Engineer: What is the target?

Analyst: A CZB domain-containing protein from Kluyvera, possibly just one domain of it. The site is a mostly helical surface mixing aromatic, aliphatic and charged side chains.

Engineer: The target sequence is MAWRERWLTALRENRGHDFDITQVSSDAVCQVGKWIYNEGASFANYPEYEHFRILHAKFHQCAGNIVALHQKGHFLDAFAAVSNDLMPLSEEVGLSLGALLEASQR

The starting nanobody is QVQLQESGGGLVQPGGSLRLSCAASGRTSSFTAYGWFRQAPGKGREFVASIFVAVGSTDYTDSVKGRFTISRDNAKNTMYLQMNNLKPEDTATYYCARGEFLGFFGGEEDYDHWGQGTQVTVSS

Folding the sequences together gives this model.
Amino acid sequence: MAWRERWLTALRENRGHDFDITQVSSDAVCQVGKWIYNEGASFANYPEYEHFRILHAKFHQCAGNIVALHQKGHFLDAFAAVSNDLMPLSEEVGLSLGALLEASQR
Amino acid sequence: QVQLQESGGGLVQPGGSLRLSCAASGRTSSFTAYGWFRQAPGKGREFVASIFVAVGSTDYTDSVKGRFTISRDNAKNTMYLQMNNLKPEDTATYYCARGEFLGFFGGEEDYDHWGQGTQVTVSS
Repeated sequence: MAWRERWLTALRENRGHDFDITQVSSDAVCQVGKWIYNEGASFANYPEYEHFRILHAKFHQCAGNIVALHQKGHFLDAFAAVSNDLMPLSEEVGLSLGALLEASQR
Repeated sequence: QVQLQESGGGLVQPGGSLRLSCAASGRTSSFTAYGWFRQAPGKGREFVASIFVAVGSTDYTDSVKGRFTISRDNAKNTMYLQMNNLKPEDTATYYCARGEFLGFFGGEEDYDHWGQGTQVTVSS
């Protein structure tokens, strides 16, 4: 989970201001988001597609909230949210993508 | 522990083709992406292409679209960059990279592991 360690390291080193909240919060600018709103839109007839899109959006919103907390000096809340909120959401996002891919092969 | 090894670089004439390979070790996840970056002498390292493993989604910098194709052999955990219609401006050291990410940082900061590089020289 190298991305988790990068996040924790950046926050631990008080580099929360290096993150762009608008970019981090957006579900459309990362490579997964680009797929969702372009090639992946061909999967829109599967209910698993919308479920995946919503979870991925929630994951980005959670990440943006964590950065915002850290930038306001709410360090303990930001660190707690990585473990309590962001990590479980990342697992749900991964499982929902797996479910979409499985459904698309039926 | 992720290790990346590039191969396939060399000297080629303008208009020619090369295929780069990147052999990777380590487990993949739903968030794994591979990328190719390049660095010409006197310039910073720039993004060339990426592939998102779970869905096979690809992205390319504008200057290589239609000429370069990134692909992956899932069974061998090997990524490829097919480079066609090569131009002198494609001359650079090409680096394979890997990350597990949703694109929070943008650019090369999203990648955690890097190969040593392979030289591509396009010369008359």

Analyst: Numbering is sequential along each chain, not an antibody scheme. Structures are computed, and every effect comes from a model's rating of the interface, not from measurement.

Engineer: The first mutant has S57F in CDR2 and L102I in CDR3. S57 hydrogen-bonds to target Q31 and rests on W35, while L102 touches target F59. Would swapping improve our hit?

Analyst: No, it's predicted to be a lateral change. F57 lies against target K34, W35 and E39, perhaps offsetting the lost bond, while I102 only grazes V32.

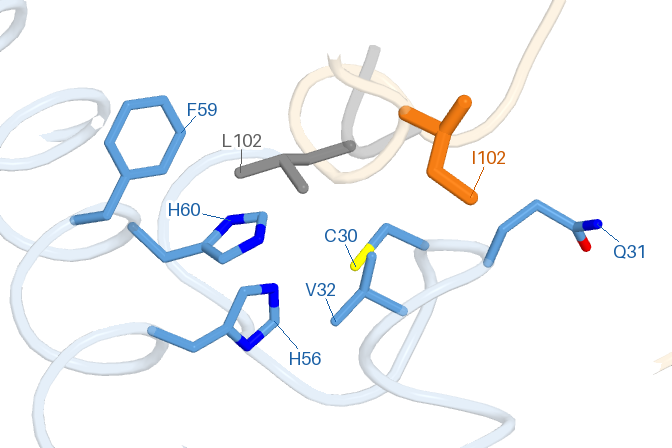
L102I near target V32 and F59, with the old side chain gray, the new orange and target residues blue. These views use one predicted model apiece and draw its polar contacts as dashes; the description keeps to bonds found in a majority of the models.

Engineer: S50 in CDR2 also bonds to target Q31. What do S50P and S57G do to affinity?

Analyst: They lower predicted affinity, and no reliable pose emerges. Removing both hydroxyls beside that glutamine may be responsible, or proline may distort the strand.

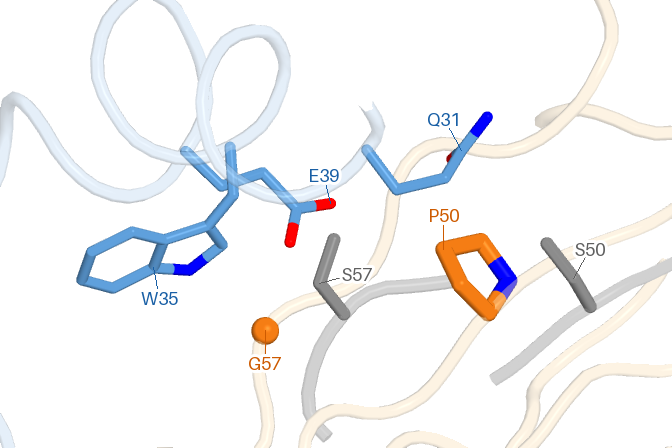
S50P and S57G near target Q31 and W35.

Engineer: F31 in CDR1 covers target V93 and G94, and E109 in CDR3 brushes target R6. With F31N and E109D, is binding more or less avid?

Analyst: More avid, as modelled, so this becomes the parent sequence. N31 largely withdraws, and binder F101 settles onto target F52, V93 and G94. D109 makes a backbone hydrogen bond to target R6 and a salt bridge with R15. Either replacement could be helping.

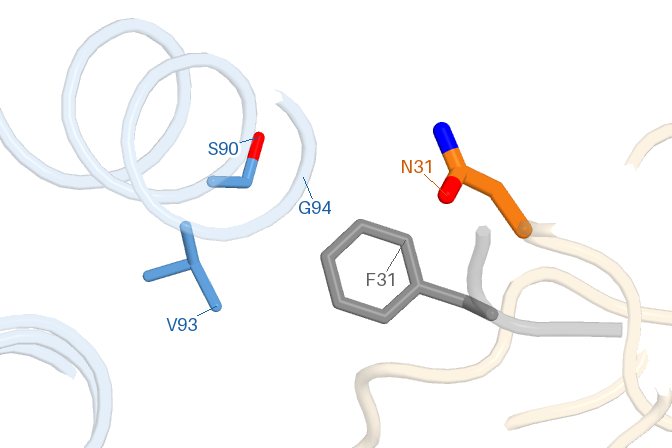
F31N beside target V93 and G94.

Engineer: Binder F52 touches target V32 and L97, and F104 touches target W7, V24, F59, A63 and L86. Would F52L with F104L be an upgrade?

Analyst: Yes, a predicted improvement, and both carry forward. L52 meets target Q31 and V32, and L104 keeps W7, F59 and A63. Leucines may fit more easily, though the contacts don't explain the gain.

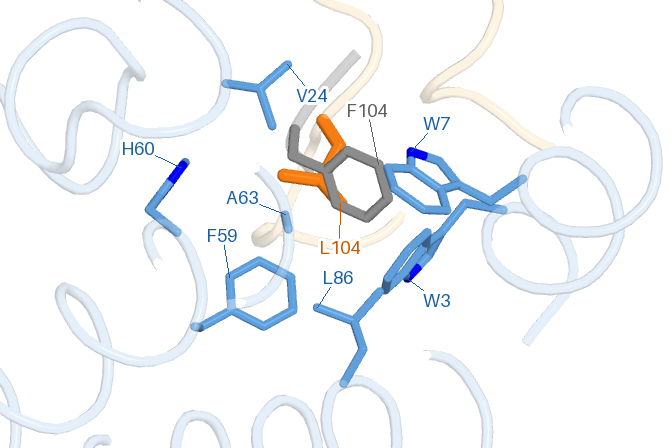
F104L among target W7, F59 and A63.

Engineer: How do S50R, L102I and Y111D affect affinity? S50 holds target Q31, L102 now touches target F59, S90 and V93, and Y111's backbone bonds to target R6.

Analyst: Predicted affinity falls sharply, with no trustworthy pose. L102I appeared earlier in a neutral pair, so suspicion leans toward the bulky arginine or the lost tyrosine.

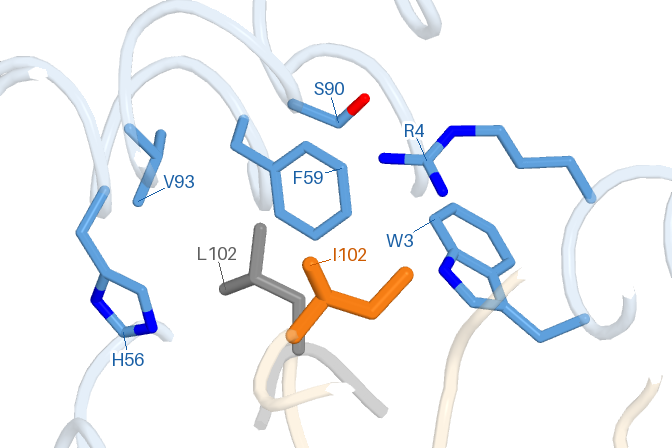
L102I near target F59, S90 and V93, with the mutant overlaid on the earlier pose.

Engineer: In CDR3, E100 bonds to and leans on target W3, while F105 contacts target R6, W7 and F19. How avidly does E100D with F105P bind?

Analyst: Less avidly, the model predicts. D100 touches target W3 without the bond, and P105 moves to Q23 and V29. Proline may be reshaping the loop.

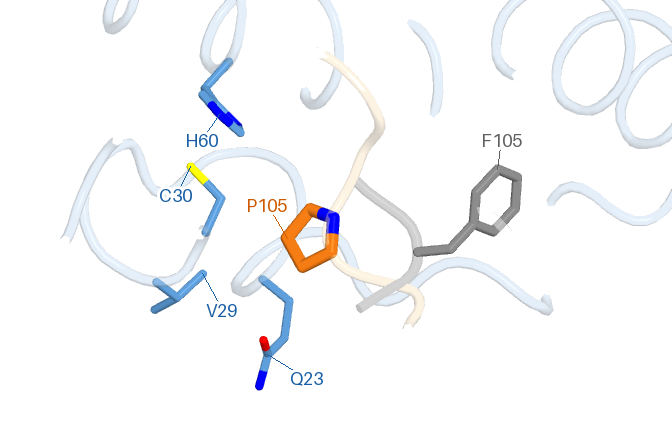
F105P near target Q23 and V29, with the old binder overlaid on the new pose.

Engineer: Should we swap to S57N, F101W and D112Y? S57 bonds to target Q31, F101 sits on target V32, F52, V93, G94 and L97, and D112 pairs with target R6.

Analyst: No, it's a predicted setback. W101 keeps the same partners, but N57 loses its bonds to target Q31, Y112 trades the salt bridge for packing, and Y111 releases R6. Those polar losses plausibly matter.

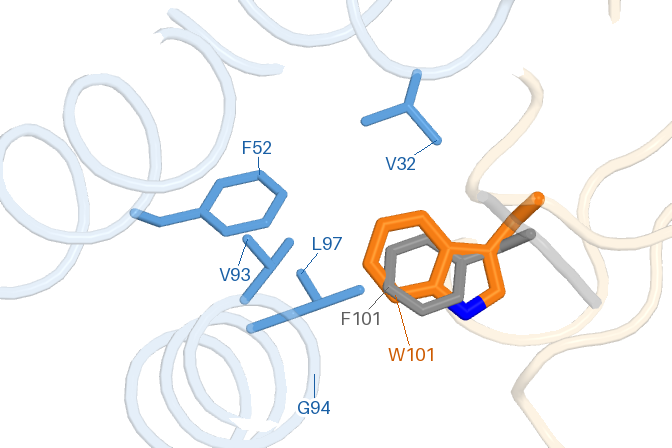
F101W against target V32, F52, V93 and L97.

Engineer: From those same contacts, what does F101W with S57T do to affinity?

Analyst: It lowers computed affinity. T57 keeps the backbone bond to target Q31 and adds one to E39. W101 relocates toward target W3, H56 and F59, while binder L102 leaves F59 and S90. The larger ring may displace its neighbor.

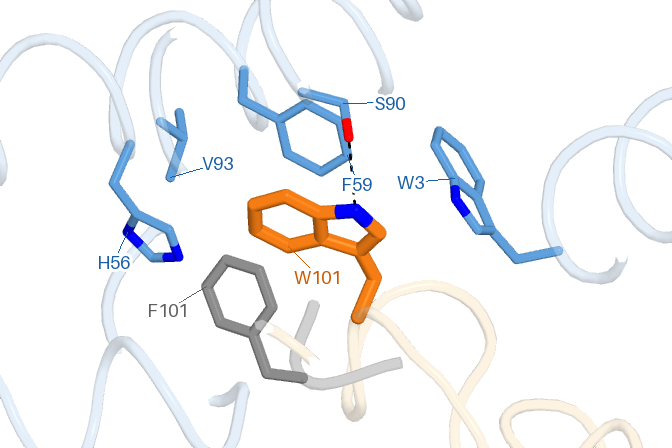
F101W near target W3, H56 and F59, with the old binder overlaid on the new pose.

Engineer: T58 in CDR2 skims target Q31, L104 touches target W7, F59 and A63, and F105 touches target R6, W7 and F19. Is binding more or less avid with T58L, L104Y and F105Y?

Analyst: Less avid, by prediction. L58 remains peripheral, Y104 exchanges its packing for a backbone bond to target H60, and Y105 retains only F19. Lost nonpolar contact may go uncompensated here.

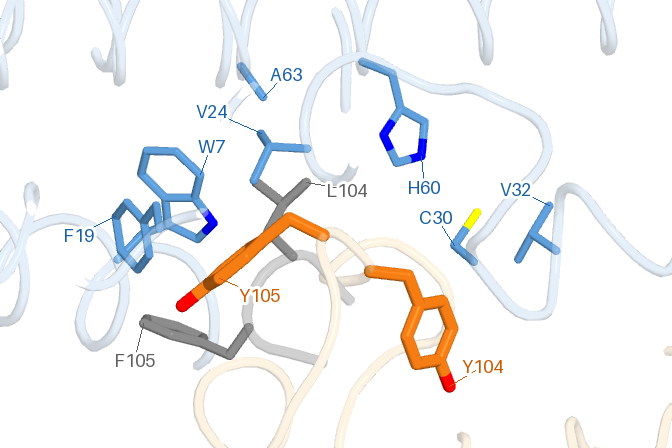
L104Y and F105Y near target W7, F19 and H60.

Engineer: Would S50D, D59N and L102A improve our hit? S50 bonds to target Q31, D59 in CDR2 pairs with target K34, and L102 covers target F59, S90 and V93.

Analyst: No, the model expects a step back. D50 still bonds to target Q31, but neutral N59 loses the salt bridge, and A102 offers only a backbone bond to Q31. Both losses probably contribute.

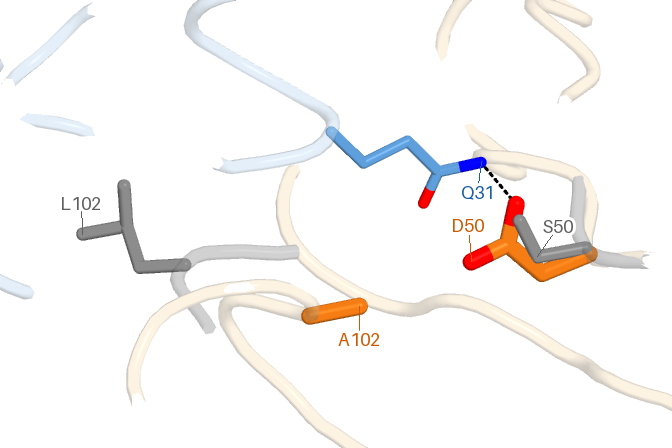
L102A and S50D around target Q31, with the old binder overlaid on the new pose.

Engineer: What about affinity with S50T and F101Y, at the serine holding target Q31 and the ring on the target's V93 patch?

Analyst: It's predicted to drop. T50 preserves the bond, but Y101 finds no stable contact, and L102 slips off target S90 and V93. A hydroxyl likely suits that greasy patch poorly.

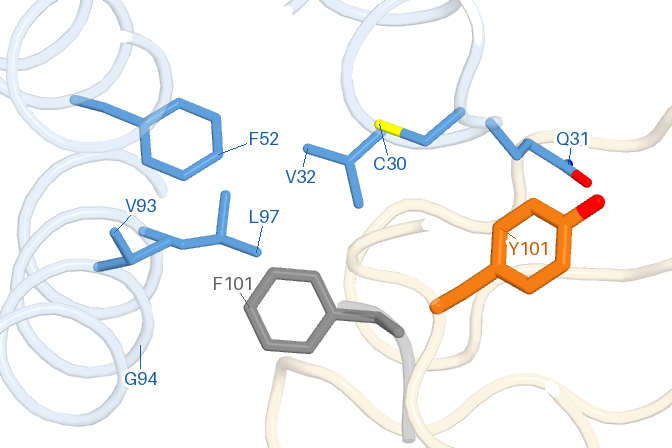
F101Y near target V32, F52, V93 and L97.

Engineer: L104 rests on target W7, F59 and A63, and D109's backbone bonds to target R6. Does L104G with D109E bind more or less avidly?

Analyst: Less avidly, as computed. E109 keeps the bond, but G104 makes no lasting contact. Glycine may loosen the loop while supplying nothing to replace leucine's packing.

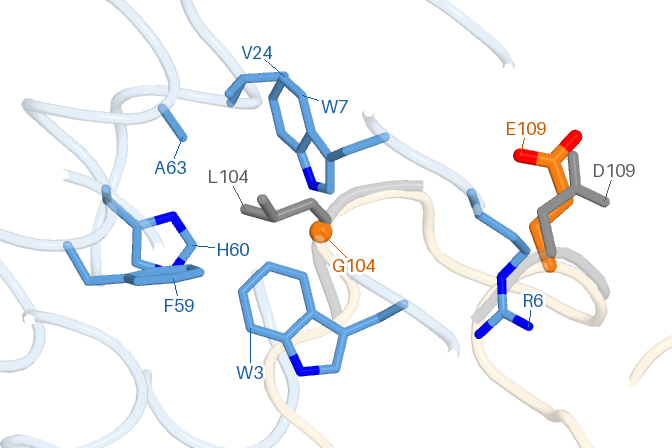
L104G and D109E near target R6, W7 and F59.

Engineer: Is L52M with L102Y and D109L worth adopting? In order, the old residues touch target Q31 and V32; F59, S90 and V93; and R6.

Analyst: No, it's a modelled setback. Those contacts survive, M52 adds target W35, and Y102 bonds to H60 and S90, so the contacts don't account for it.

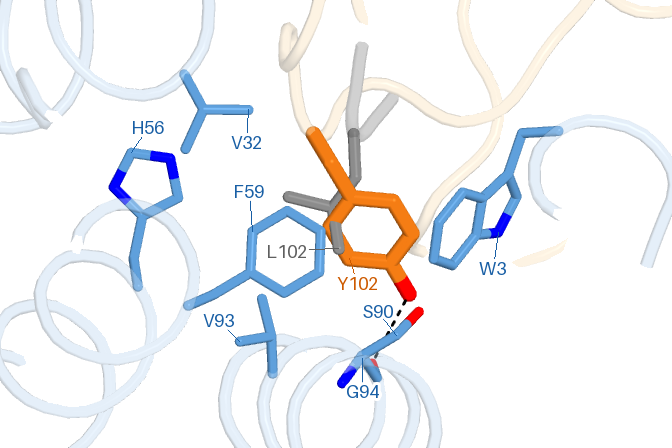
L102Y among target F59, S90 and V93.

Engineer: What do E100R and L104F do to affinity? E100 bonds to target W3, and L104 occupies the target's W7 patch.

Analyst: Nothing meaningful; predicted affinity holds steady, and the parent sequence stays. R100 merely brushes target S90, while F104 contacts W7, F19, V24 and A63. The bond to W3 may be dispensable, or the ring may compensate.

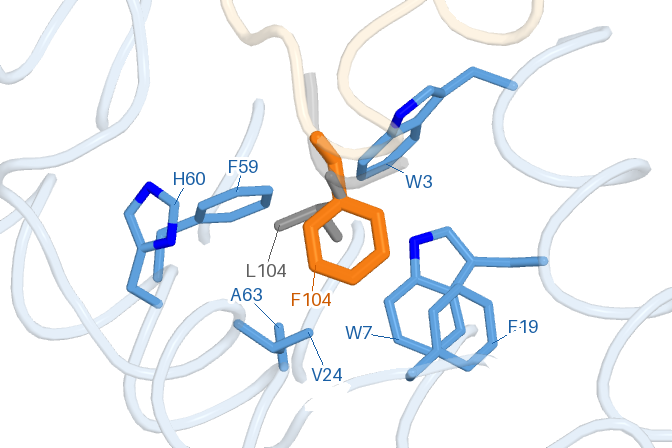
L104F among target W7, F19, V24 and A63.

Engineer: S30 in CDR1 has no steady partner, and E100 still holds target W3. Is S30R with E100D more or less avid?

Analyst: More avid in the prediction, and both are kept. R30 reaches target G98 and L101, bonding to G98's backbone, while D100 touches W3 and forms a salt bridge with R4. Both look useful, and E100D's earlier setback may have come from the accompanying proline.

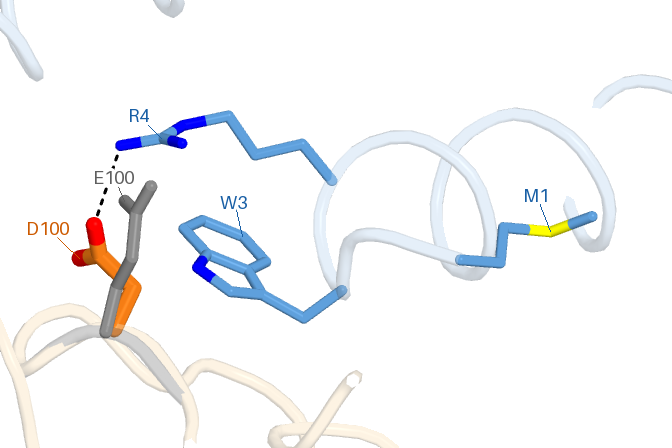
E100D beside target W3 and R4.

Engineer: Would L104N, F105L and G107R improve our hit? L104 touches target W3, W7, F59 and A63, F105 touches target R6, W7 and F19, and G107 has no steady contact.

Analyst: Yes, a predicted improvement, giving a new parent sequence. N104 hardly reaches target R6, L105 moves to Q31, and R107 lies against R6 despite their like charges. Binder D100 gains a bond to target W3, and D110 packs against W3 and R6. A rearranged loop may outweigh the lost hydrophobic contacts, but no single replacement can take credit.

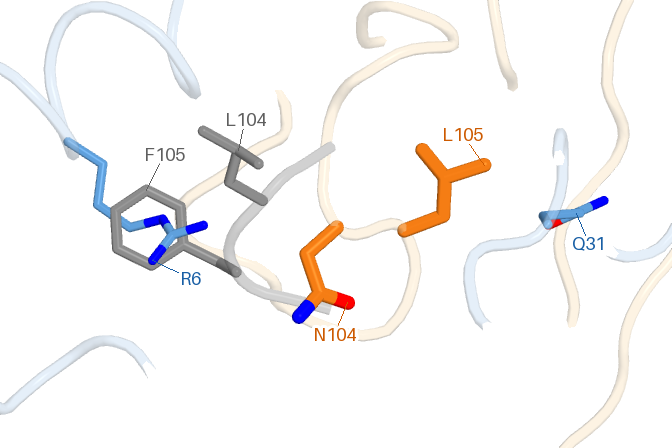
L104N and F105L near target R6 and Q31, with the old binder overlaid on the new pose.

Engineer: Which design is best overall?

Analyst: That last mutant, with a confidently modelled interface and far better predicted binding than the start: QVQLQESGGGLVQPGGSLRLSCAASGRTSRNTAYGWFRQAPGKGREFVASILVAVGSTDYTDSVKGRFTISRDNAKNTMYLQMNNLKPEDTATYYCARGDFLGNLGREDDYDHWGQGTQVTVSS

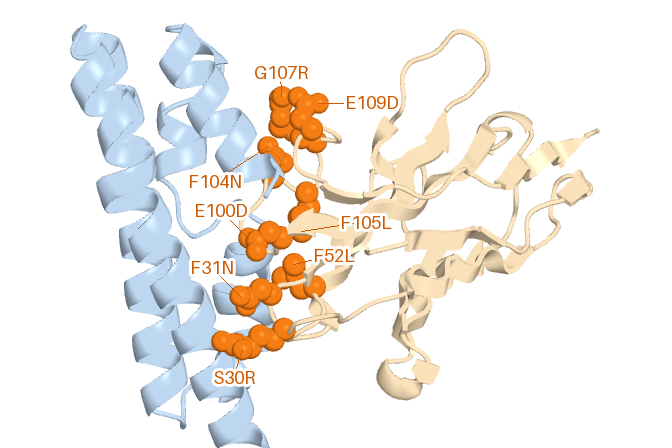
The final complex, with the target pale blue, the binder pale orange and changed side chains as orange spheres.

Engineer: What does this target want from a binder?

Analyst: The predictions favor small serines at binder positions 50 and 57 bonding to target Q31, leucine at 52 against V32, and aspartate at 59 facing K34. They favor binder F101 and L102 across the nonpolar surface around target V93 and F59, and a long arginine at 30 reaching G98. Aspartates at binder 100, 110 and 112 suit the target's N-terminal stretch around W3 and R6, while large hydrophobic residues at 104 and 105 appear optional.

They discourage replacing S50, enlarging F101, neutralizing D59 or D112, and putting glycine at 104 or proline at 105. Since replacements always came in groups, each individual preference remains an inference.